Scientist: The target is a DUF3906 domain-containing protein from Paenibacillus: MEMSSVYLYRLEAATASHTLDCVVVASSEEEAFAQAEVLMDKGMMGMEWNELSIVEKKRISKGAGYVFVKKLP

The starting antibody Fv, numbered sequentially along each chain, is: VH: EVQLVQSGAEVKKPGSSVKVSCKASGGTFSRSNFNWVRQAPGQGLEWMGGIARAYGTANYAQKFQGRVTITADESTSTAYMELSSLRSEDTAVYFCARRESIRGKLLYIWGQGTMVTVSS VL: QSVLTQPPSASGTPGLRVTISCSGSSSNIGSNYVNWYQHLPGTAPKLLIHSSNKRPSGVPDRFSGSKSGTSASLAISGLQSEDEADYYCAAWDSSLNALVFGGGTKLTVL

Co-folded model of the target and the binder:
């Protein structure tokens, strides 16, 4: 088995009515897209998303994570 | 680079069933969403149902509920649509269609179509 | 009985612009993306527009899509003879829990 670095990827997508953030653990961009698509299809219950983009990437280590800043209504 | 090849044309009697296959090559079968759409002579496109490979659950148009079964076999990279209790109005070209994602960019790929003729 | 309403036919002159309308409701076009398909009889349909206004790779930029409220439009500029085809709008309908199509528009290039 190869010892490759793993990353915490943040991906973005949208539906006609929502923006979506998806966070996955992957060792490559191809794997990150693949994992995120699976999660989104499950979580969206078949709703169509338009485009998926990797927007952030961090090496997995203690304390790694993302802060999502959301505007209050 | 992704292709969908459907099974050949079929002639069926009323009351029988038909099962159309759709074999995928290239891309990632396990991440694909498959839809079945038909077109009767002189008519428009009509969605019959689809299956999301991520959770293996089929969803059907109300008109076909109870008569259509959509499945997928990952080991052979093949999706199937079976329509039972055939009537003459089921005469149509049946298409499978796949949503492909390449690095987050979307492409929809269609099979060549399968003519199903239902005649008495 | 199509859920989305399109004109049954349209015509245009080579080099000019044509638009094809698609009318729906709040449960489909009003709350979901619109896709457009080009269909030449005897061939597979081809996706022209996804997500209401985005072109997939390989589709010429003379095709464009838009939506407003519960209606959508496909525009074809620089019209060419090979654009003669049937055109369908499609959208997910949240109340029917189904993909719905327009009745199709036969485009003639004169």
């Amino acid at each position: 088995m190869e010892m490759s670095s793993v990353y915490l990827y943040r991906l973005e997508a949208a539906t006609a009515s929502h923006t979506l953030d998806c966070v996955v653990v992957a060792s490559s961009e191809e794997e990150a897209f693949a994992q995120a698509e699976v999660l989104m299809d499950k979580g969206m219950m078949g709703m169509e998303w338009n485009e998926l983009s990797i927007v952030e990437k961090k090496r997995i280590s203690k304390g790694a994570g993302y802060v999502f800043v959301k505007k209050l209504p | 680079e992704v292709q969908l090849v459907q099974s050949g044309a079929e002639v069926k009697k009323p009351g029988s069933s038909v099962k159309v296959s759709c074999k995928a090559s290239g891309g990632t079968f396990s991440r694909s969403n498959f839809n079945w759409v038909r077109q009767a002579p002189g008519q428009g496109l009509e969605w019959m149902g689809g299956i999301a490979r991520a959770y293996g659950t089929a969803n059907y148009a109300q008109k076909f509920q109870g008569r259509v079964t959509i499945t997928a076999d990952e080991s052979t990279s093949t999706a199937y649509m079976e329509l039972s209790s055939l009537r003459s109005e089921d005469t149509a070209v049946y298409f499978c269609a796949r949503r492909e994602s390449i690095r987050g960019k979307l492409l929809y790929i269609w099979g060549q179509g399968t003519m199903v003729t239902v005649s008495s | 009985q199509s859920v989305l309403t399109q004109p049954p036919s349209a015509s245009g002159t080579p080099g000019l612009r044509v638009t094809i309308s698609c009318s729906g409701s709040s449960s489909n076009i009003g709350s979901n993306y619109v896709n457009w398909y080009q269909h030449l009889p005897g061939t597979a349909p081809k996706l022209l527009i996804h997500s209401s206004n985005k072109r997939p790779s390989g589709v010429p930029d003379r095709f464009s899509g838009s939506k407003s409220g519960t209606s959508a439009s496909l525009a074809i500029s620089g019209l060419q003879s090979e654009d003669e085809a049937d055109y369908y709008c499609a959208a997910w309908d949240s109340s029917l829990n189904a993909l719905v199509f327009g009745g199709g528009t036969k485009l003639t290039v004169l």

Colleague: All structures and binding effects here are computed, not measured.

Scientist: The first trial pairs heavy-chain Y108W with light-chain Y33H. Y108 hydrogen-bonds to target E48, and Y33 to target N50 and the T15 backbone. What happens?

Colleague: Predicted binding is reduced, so the starting design remains the incumbent. No reliable pose emerges to show why.

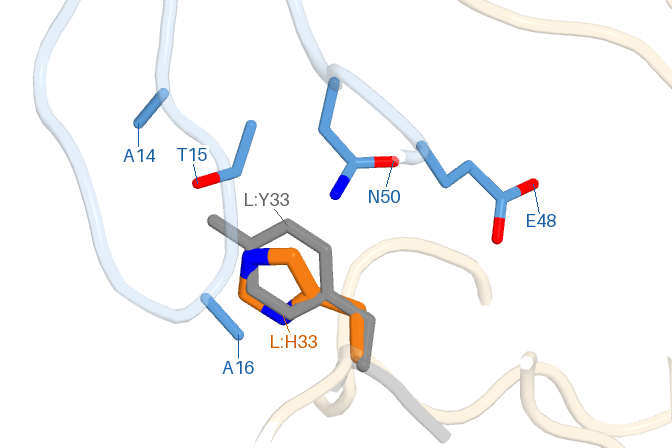
Light-chain Y33H near target T15 and N50, with the old side chain gray, the new orange and the target blue. Throughout, dashed lines are the polar contacts of just the one model drawn; the text goes by what most predictions agree on, which may be fewer bonds.

Scientist: What about heavy-chain N33H/L106K? N33 grazes target D41, while L106 rests against target W49 and N50.

Colleague: A predicted gain, making this the incumbent. H33 hydrogen-bonds to D41, and K106 to the W49 backbone, which heavy-chain R99 leaves for a salt bridge with D41. Better pairing of that acid may help.

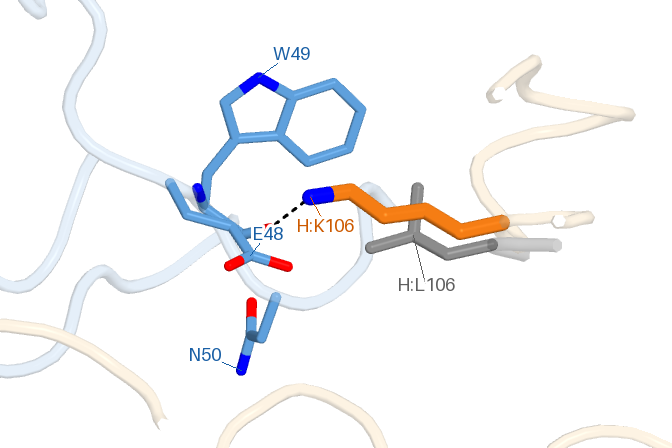
Heavy-chain L106K beside target E48, W49 and N50.

Scientist: And heavy-chain H33Y with light-chain Y33P? The histidine bonds to target D41; the tyrosine spans two target loops, A14–A16 and E48–N50.

Colleague: A large predicted loss, without a dependable pose. Proline cannot supply tyrosine's hydrogen bonds to the target backbone, though either edit could be responsible.

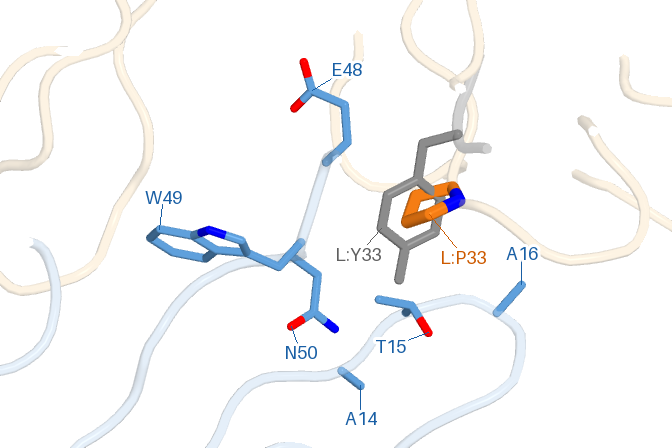
Light-chain Y33P against target A14–A16 and E48–N50.

Scientist: Next is heavy-chain Y55L with light-chain N32T/Y33S. Y55 contacts target D41 and K42, N32 skims target A16 and M47, and Y33 bridges the loops.

Colleague: Predicted binding falls sharply. The pose is uncertain, but removing two aromatic rings plausibly costs packing.

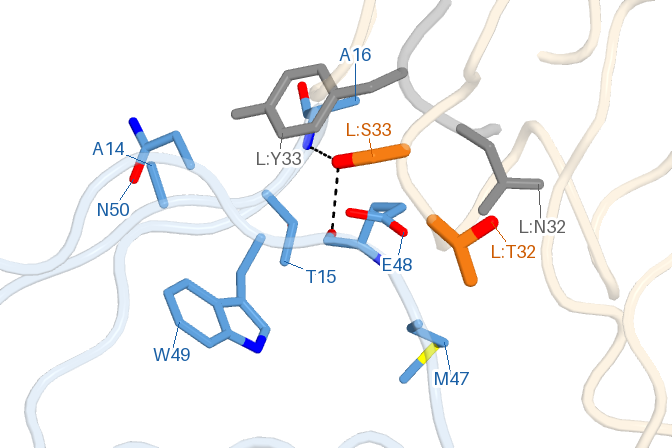
Light-chain N32T/Y33S near target A14–A16 and M47–N50.

Scientist: How does heavy-chain Y55I/R99S/R103V fare? Y55 lies against target D41 and K42; R99 and R103 form salt bridges with target D41 and E29, respectively.

Colleague: It is predicted to weaken binding greatly. With no trustworthy pose, I can only infer that losing two positive charges suits this acidic surface poorly.

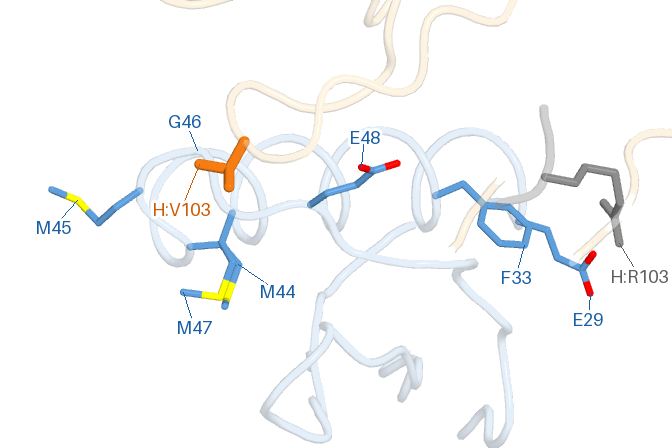
Heavy-chain R103V overlaid on the incumbent's pose, with target E29 and F33.

Scientist: Consider heavy-chain G104D/Y108R with light-chain Y33F. G104 pairs backbone to backbone with target L52, Y108 bonds to target E48, and Y33 to the target's A14 and T15 backbone.

Colleague: A predicted loss, with the geometry unresolved. Phenylalanine lacks the bonding hydroxyl, and aspartate may crowd the backbone pairing.

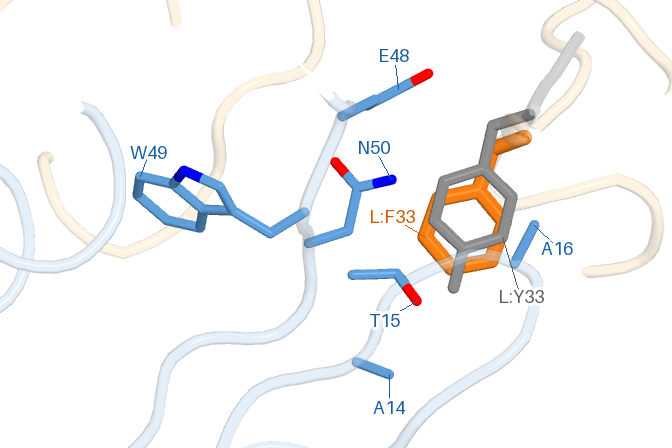
Light-chain Y33F beside target A14–A16 and E48–N50.

Scientist: What of heavy-chain A52I/S101M? A52 has no lasting contact, and S101 hydrogen-bonds to target E37.

Colleague: Predicted binding is greatly improved, and both edits carry forward. I52 reaches target D41, M101 lies against target E37 and W49, and heavy-chain R99 adds a salt bridge to E37. The larger nonpolar side chains probably fill space while arginine satisfies the acid, but their contributions aren't separated.

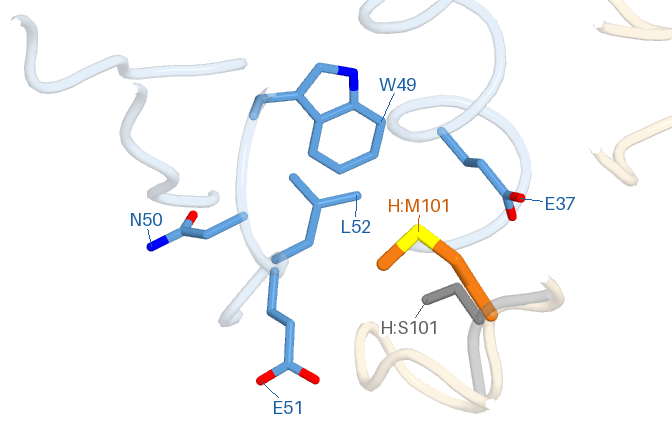
Heavy-chain S101M near target E37 and W49.

Scientist: Then heavy-chain M101N/K106Y? M101 touches target E37 and W49. K106 now forms a salt bridge with target E48 and contacts W49 through E51.

Colleague: A large predicted loss. No pose is convincing, though giving up both nonpolar packing and a charge pair is a plausible cause.

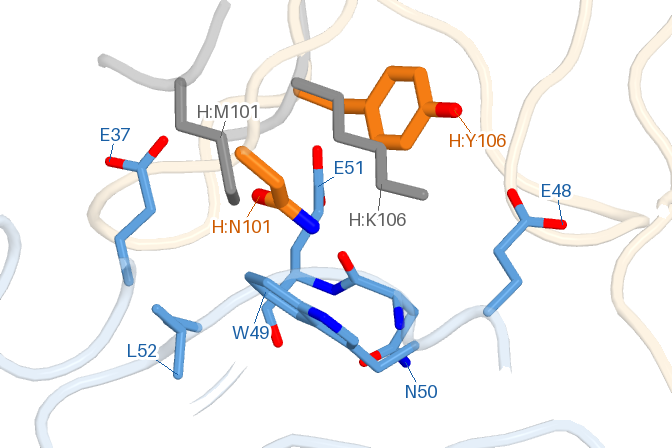
Heavy-chain M101N/K106Y overlaid on the incumbent's pose, with target E37 and E48–L52.

Scientist: How about heavy-chain A54S with light-chain Y33E? A54 sits against target V38, and Y33 across the two loops.

Colleague: Predicted binding drops steeply. S54 gains a hydrogen bond to target D41, but E33 only brushes the loops. Glutamate lacks the ring and may be repelled by target E48.

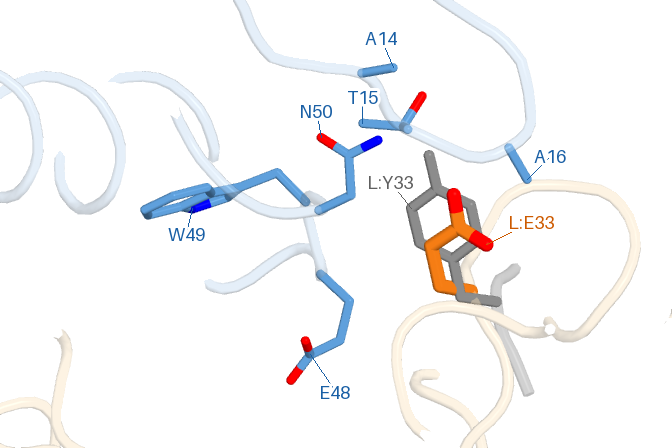
Light-chain Y33E facing target A14–A16 and E48–N50.

Scientist: Heavy-chain H33N/M101S/K106N replaces the partners of target D41, of E37 and W49, and of E48–E51. The result?

Colleague: Predicted binding is much reduced. S101 regains its E37 hydrogen bond, but both asparagines hardly reach the target, and heavy-chain R31 loses its E37 salt bridge. The replacements seem too short.

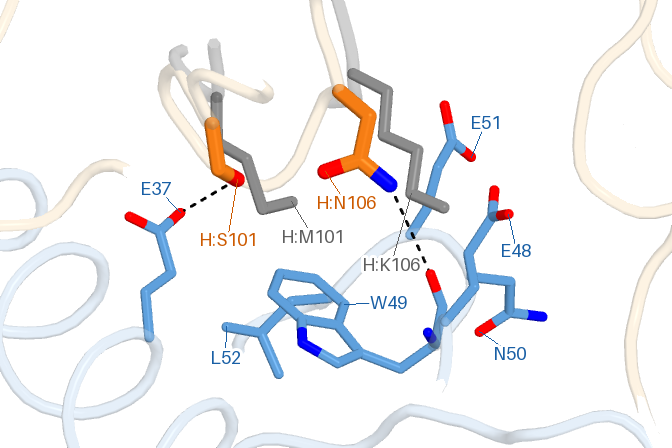
Heavy-chain M101S/K106N with target E37 and E48–L52.

Scientist: And heavy-chain H33N/R103M/K106Y? H33 bonds to target D41, R103 meets target E29 and F33, and K106 pairs with target E48.

Colleague: A large predicted loss. M103 lies along target E29, E30 and F33, and Y106 along target N50 and E51, but both salt bridges and the D41 bond disappear. Packing apparently cannot replace those polar contacts.

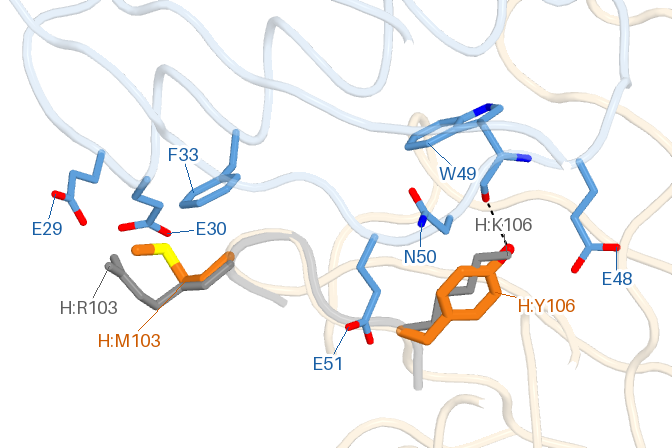
Heavy-chain R103M/K106Y near target E29, F33 and E48–E51.

Scientist: What about light-chain H50N/S94T? Framework residue H50 hydrogen-bonds to target E51; S94 grazes target G46.

Colleague: The pair is predicted to weaken binding. Light-chain N50 scarcely reaches E51, while T94 behaves like serine, so the lost bond is the likelier cause.

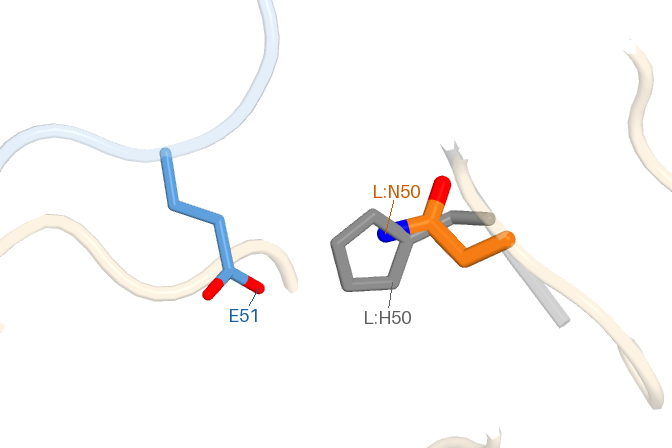
Light-chain H50N beside target E51.

Scientist: Now heavy-chain K105V with light-chain S51L/S94Y. K105 forms a salt bridge with target E51, and the serines skim target N50 and G46.

Colleague: Predicted binding is far weaker. L51 settles against N50, Y94 finds no stable contact, and V105 touches E51 without pairing its charge, which may outweigh the added packing.

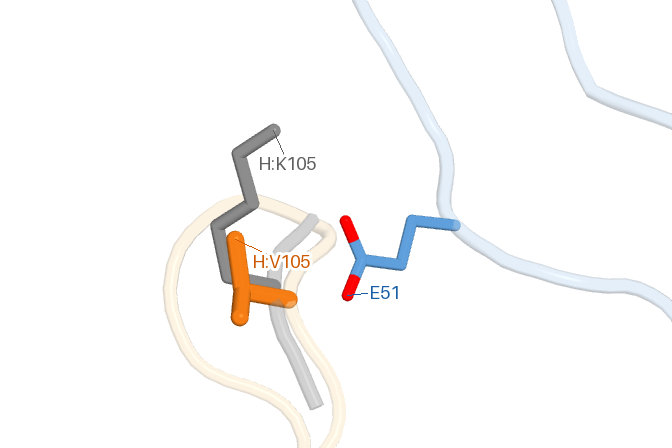
Heavy-chain K105V beside target E51.

Scientist: And heavy-chain R103V with light-chain N35D? R103 engages target E29 and F33; N35 brushes target E48.

Colleague: A large predicted loss, with no reliable pose. Both edits make the binder more negative, probably unfavorable near these glutamates.

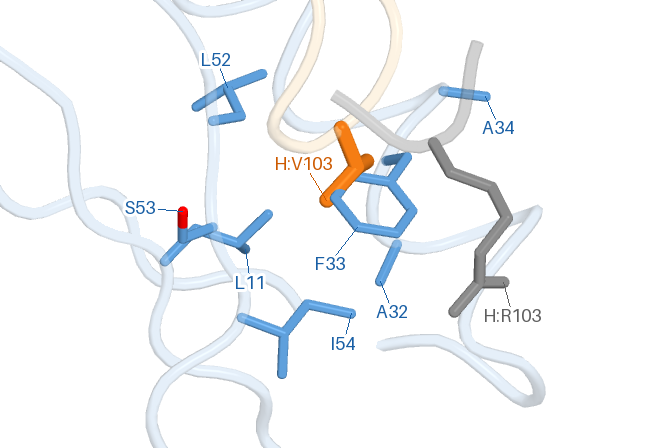
Heavy-chain R103V overlaid on the incumbent's pose, with target F33 and L52.

Scientist: What does heavy-chain K106L/Y108I do? K106 holds target E48–E51, while Y108 now only grazes E48.

Colleague: Predicted binding is reduced. L106 keeps only target N50, and I108 has no persistent contact. Heavy-chain R99 abandons target E37 and D41 for W49 and N50, suggesting that lysine at 106 frees it to pair with those acids.

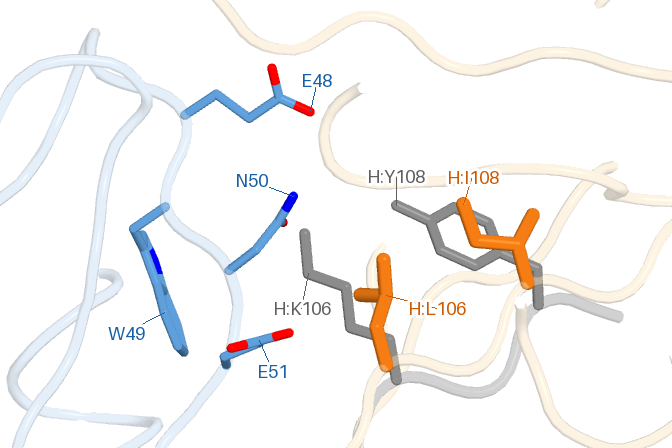
Heavy-chain K106L/Y108I near target E48–E51.

Scientist: How about heavy-chain S32G/I52V/Y108I? S32 lacks a stable contact, I52 rests on target D41, and Y108 skims target E48.

Colleague: A predicted gain, giving a new incumbent. The G32 backbone hydrogen-bonds to target E37, V52 still meets D41, and I108 stays unengaged. Glycine may let the backbone approach the helix, though no edit is isolated. Y108I is tolerated here, pointing to K106L in the previous loss.

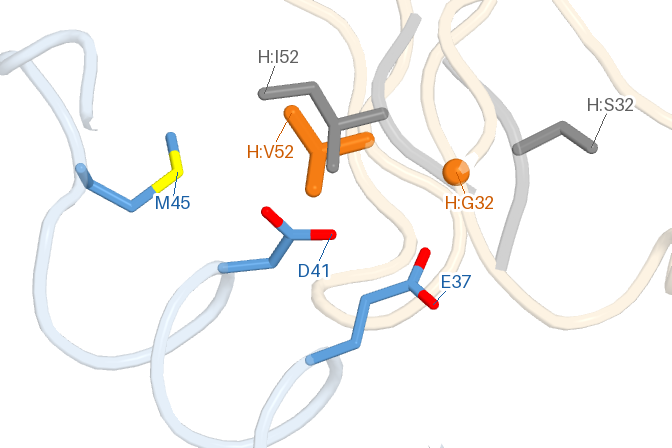
Heavy-chain S32G/I52V with target E37, D41 and M45.

Scientist: Then heavy-chain G32R with light-chain S31T? G32 bonds to target E37, and S31 brushes target A16.

Colleague: A predicted loss. T31 changes little, but R32 finds no steady partner and heavy-chain R31 loses its E37 salt bridge. Bulk here probably disturbs the loop, despite the positive charge.

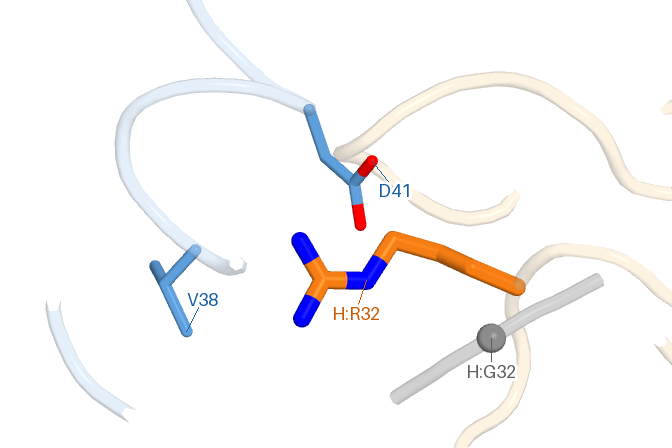
Heavy-chain G32R near target V38 and D41, with the incumbent overlaid on the new pose.

Scientist: And heavy-chain R103L with light-chain N32F/Y33W? R103 meets target E29 and F33, N32 skims the two loops, and Y33 bonds to the target's A14 and T15 backbone.

Colleague: Predicted binding weakens. L103 contacts target E30 and F33, F32 remains peripheral, and W33 covers target A14–A16 and N50. The missing salt bridge and hydrogen bonds likely matter.

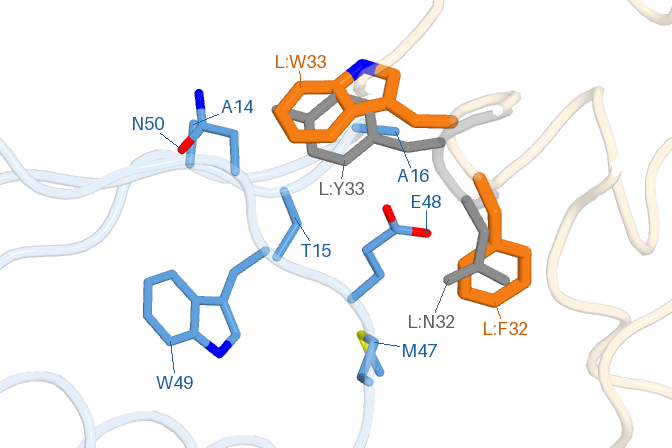
Light-chain N32F/Y33W against target A14–A16 and M47–N50.

Scientist: Which design comes out best overall?

Colleague: The one carrying heavy-chain S32G/N33H/A52V/S101M/L106K/Y108I, a large predicted gain over the start: VH: EVQLVQSGAEVKKPGSSVKVSCKASGGTFSRGHFNWVRQAPGQGLEWMGGIVRAYGTANYAQKFQGRVTITADESTSTAYMELSSLRSEDTAVYFCARREMIRGKKLIIWGQGTMVTVSS VL: QSVLTQPPSASGTPGLRVTISCSGSSSNIGSNYVNWYQHLPGTAPKLLIHSSNKRPSGVPDRFSGSKSGTSASLAISGLQSEDEADYYCAAWDSSLNALVFGGGTKLTVL

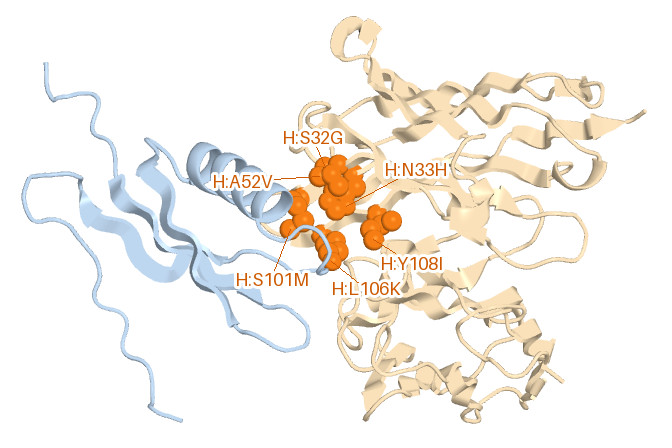
The final complex, target pale blue and binder pale orange, with side chains that differ from the start as orange spheres.

Scientist: So what does this target want from a binder?

Colleague: The predictions favor well-placed positive charges: heavy-chain R31 and R99 at target E37, R99 also at D41, and heavy-chain R103, K105 and K106 at target E29, E51 and E48. Along the target helix, they favor heavy-chain G32 and H33 for hydrogen bonds, with nonpolar valine or isoleucine at 52 and methionine at 101 for packing.

They also favor keeping heavy-chain G104 against the target's L52 backbone, light-chain H50 at target E51, and light-chain Y33, with both ring and hydroxyl, across the two loops. They disfavor adding acids, trading salt bridges for packing, and bulk at heavy-chain 32. Because the edits come in groups, each preference remains an inference.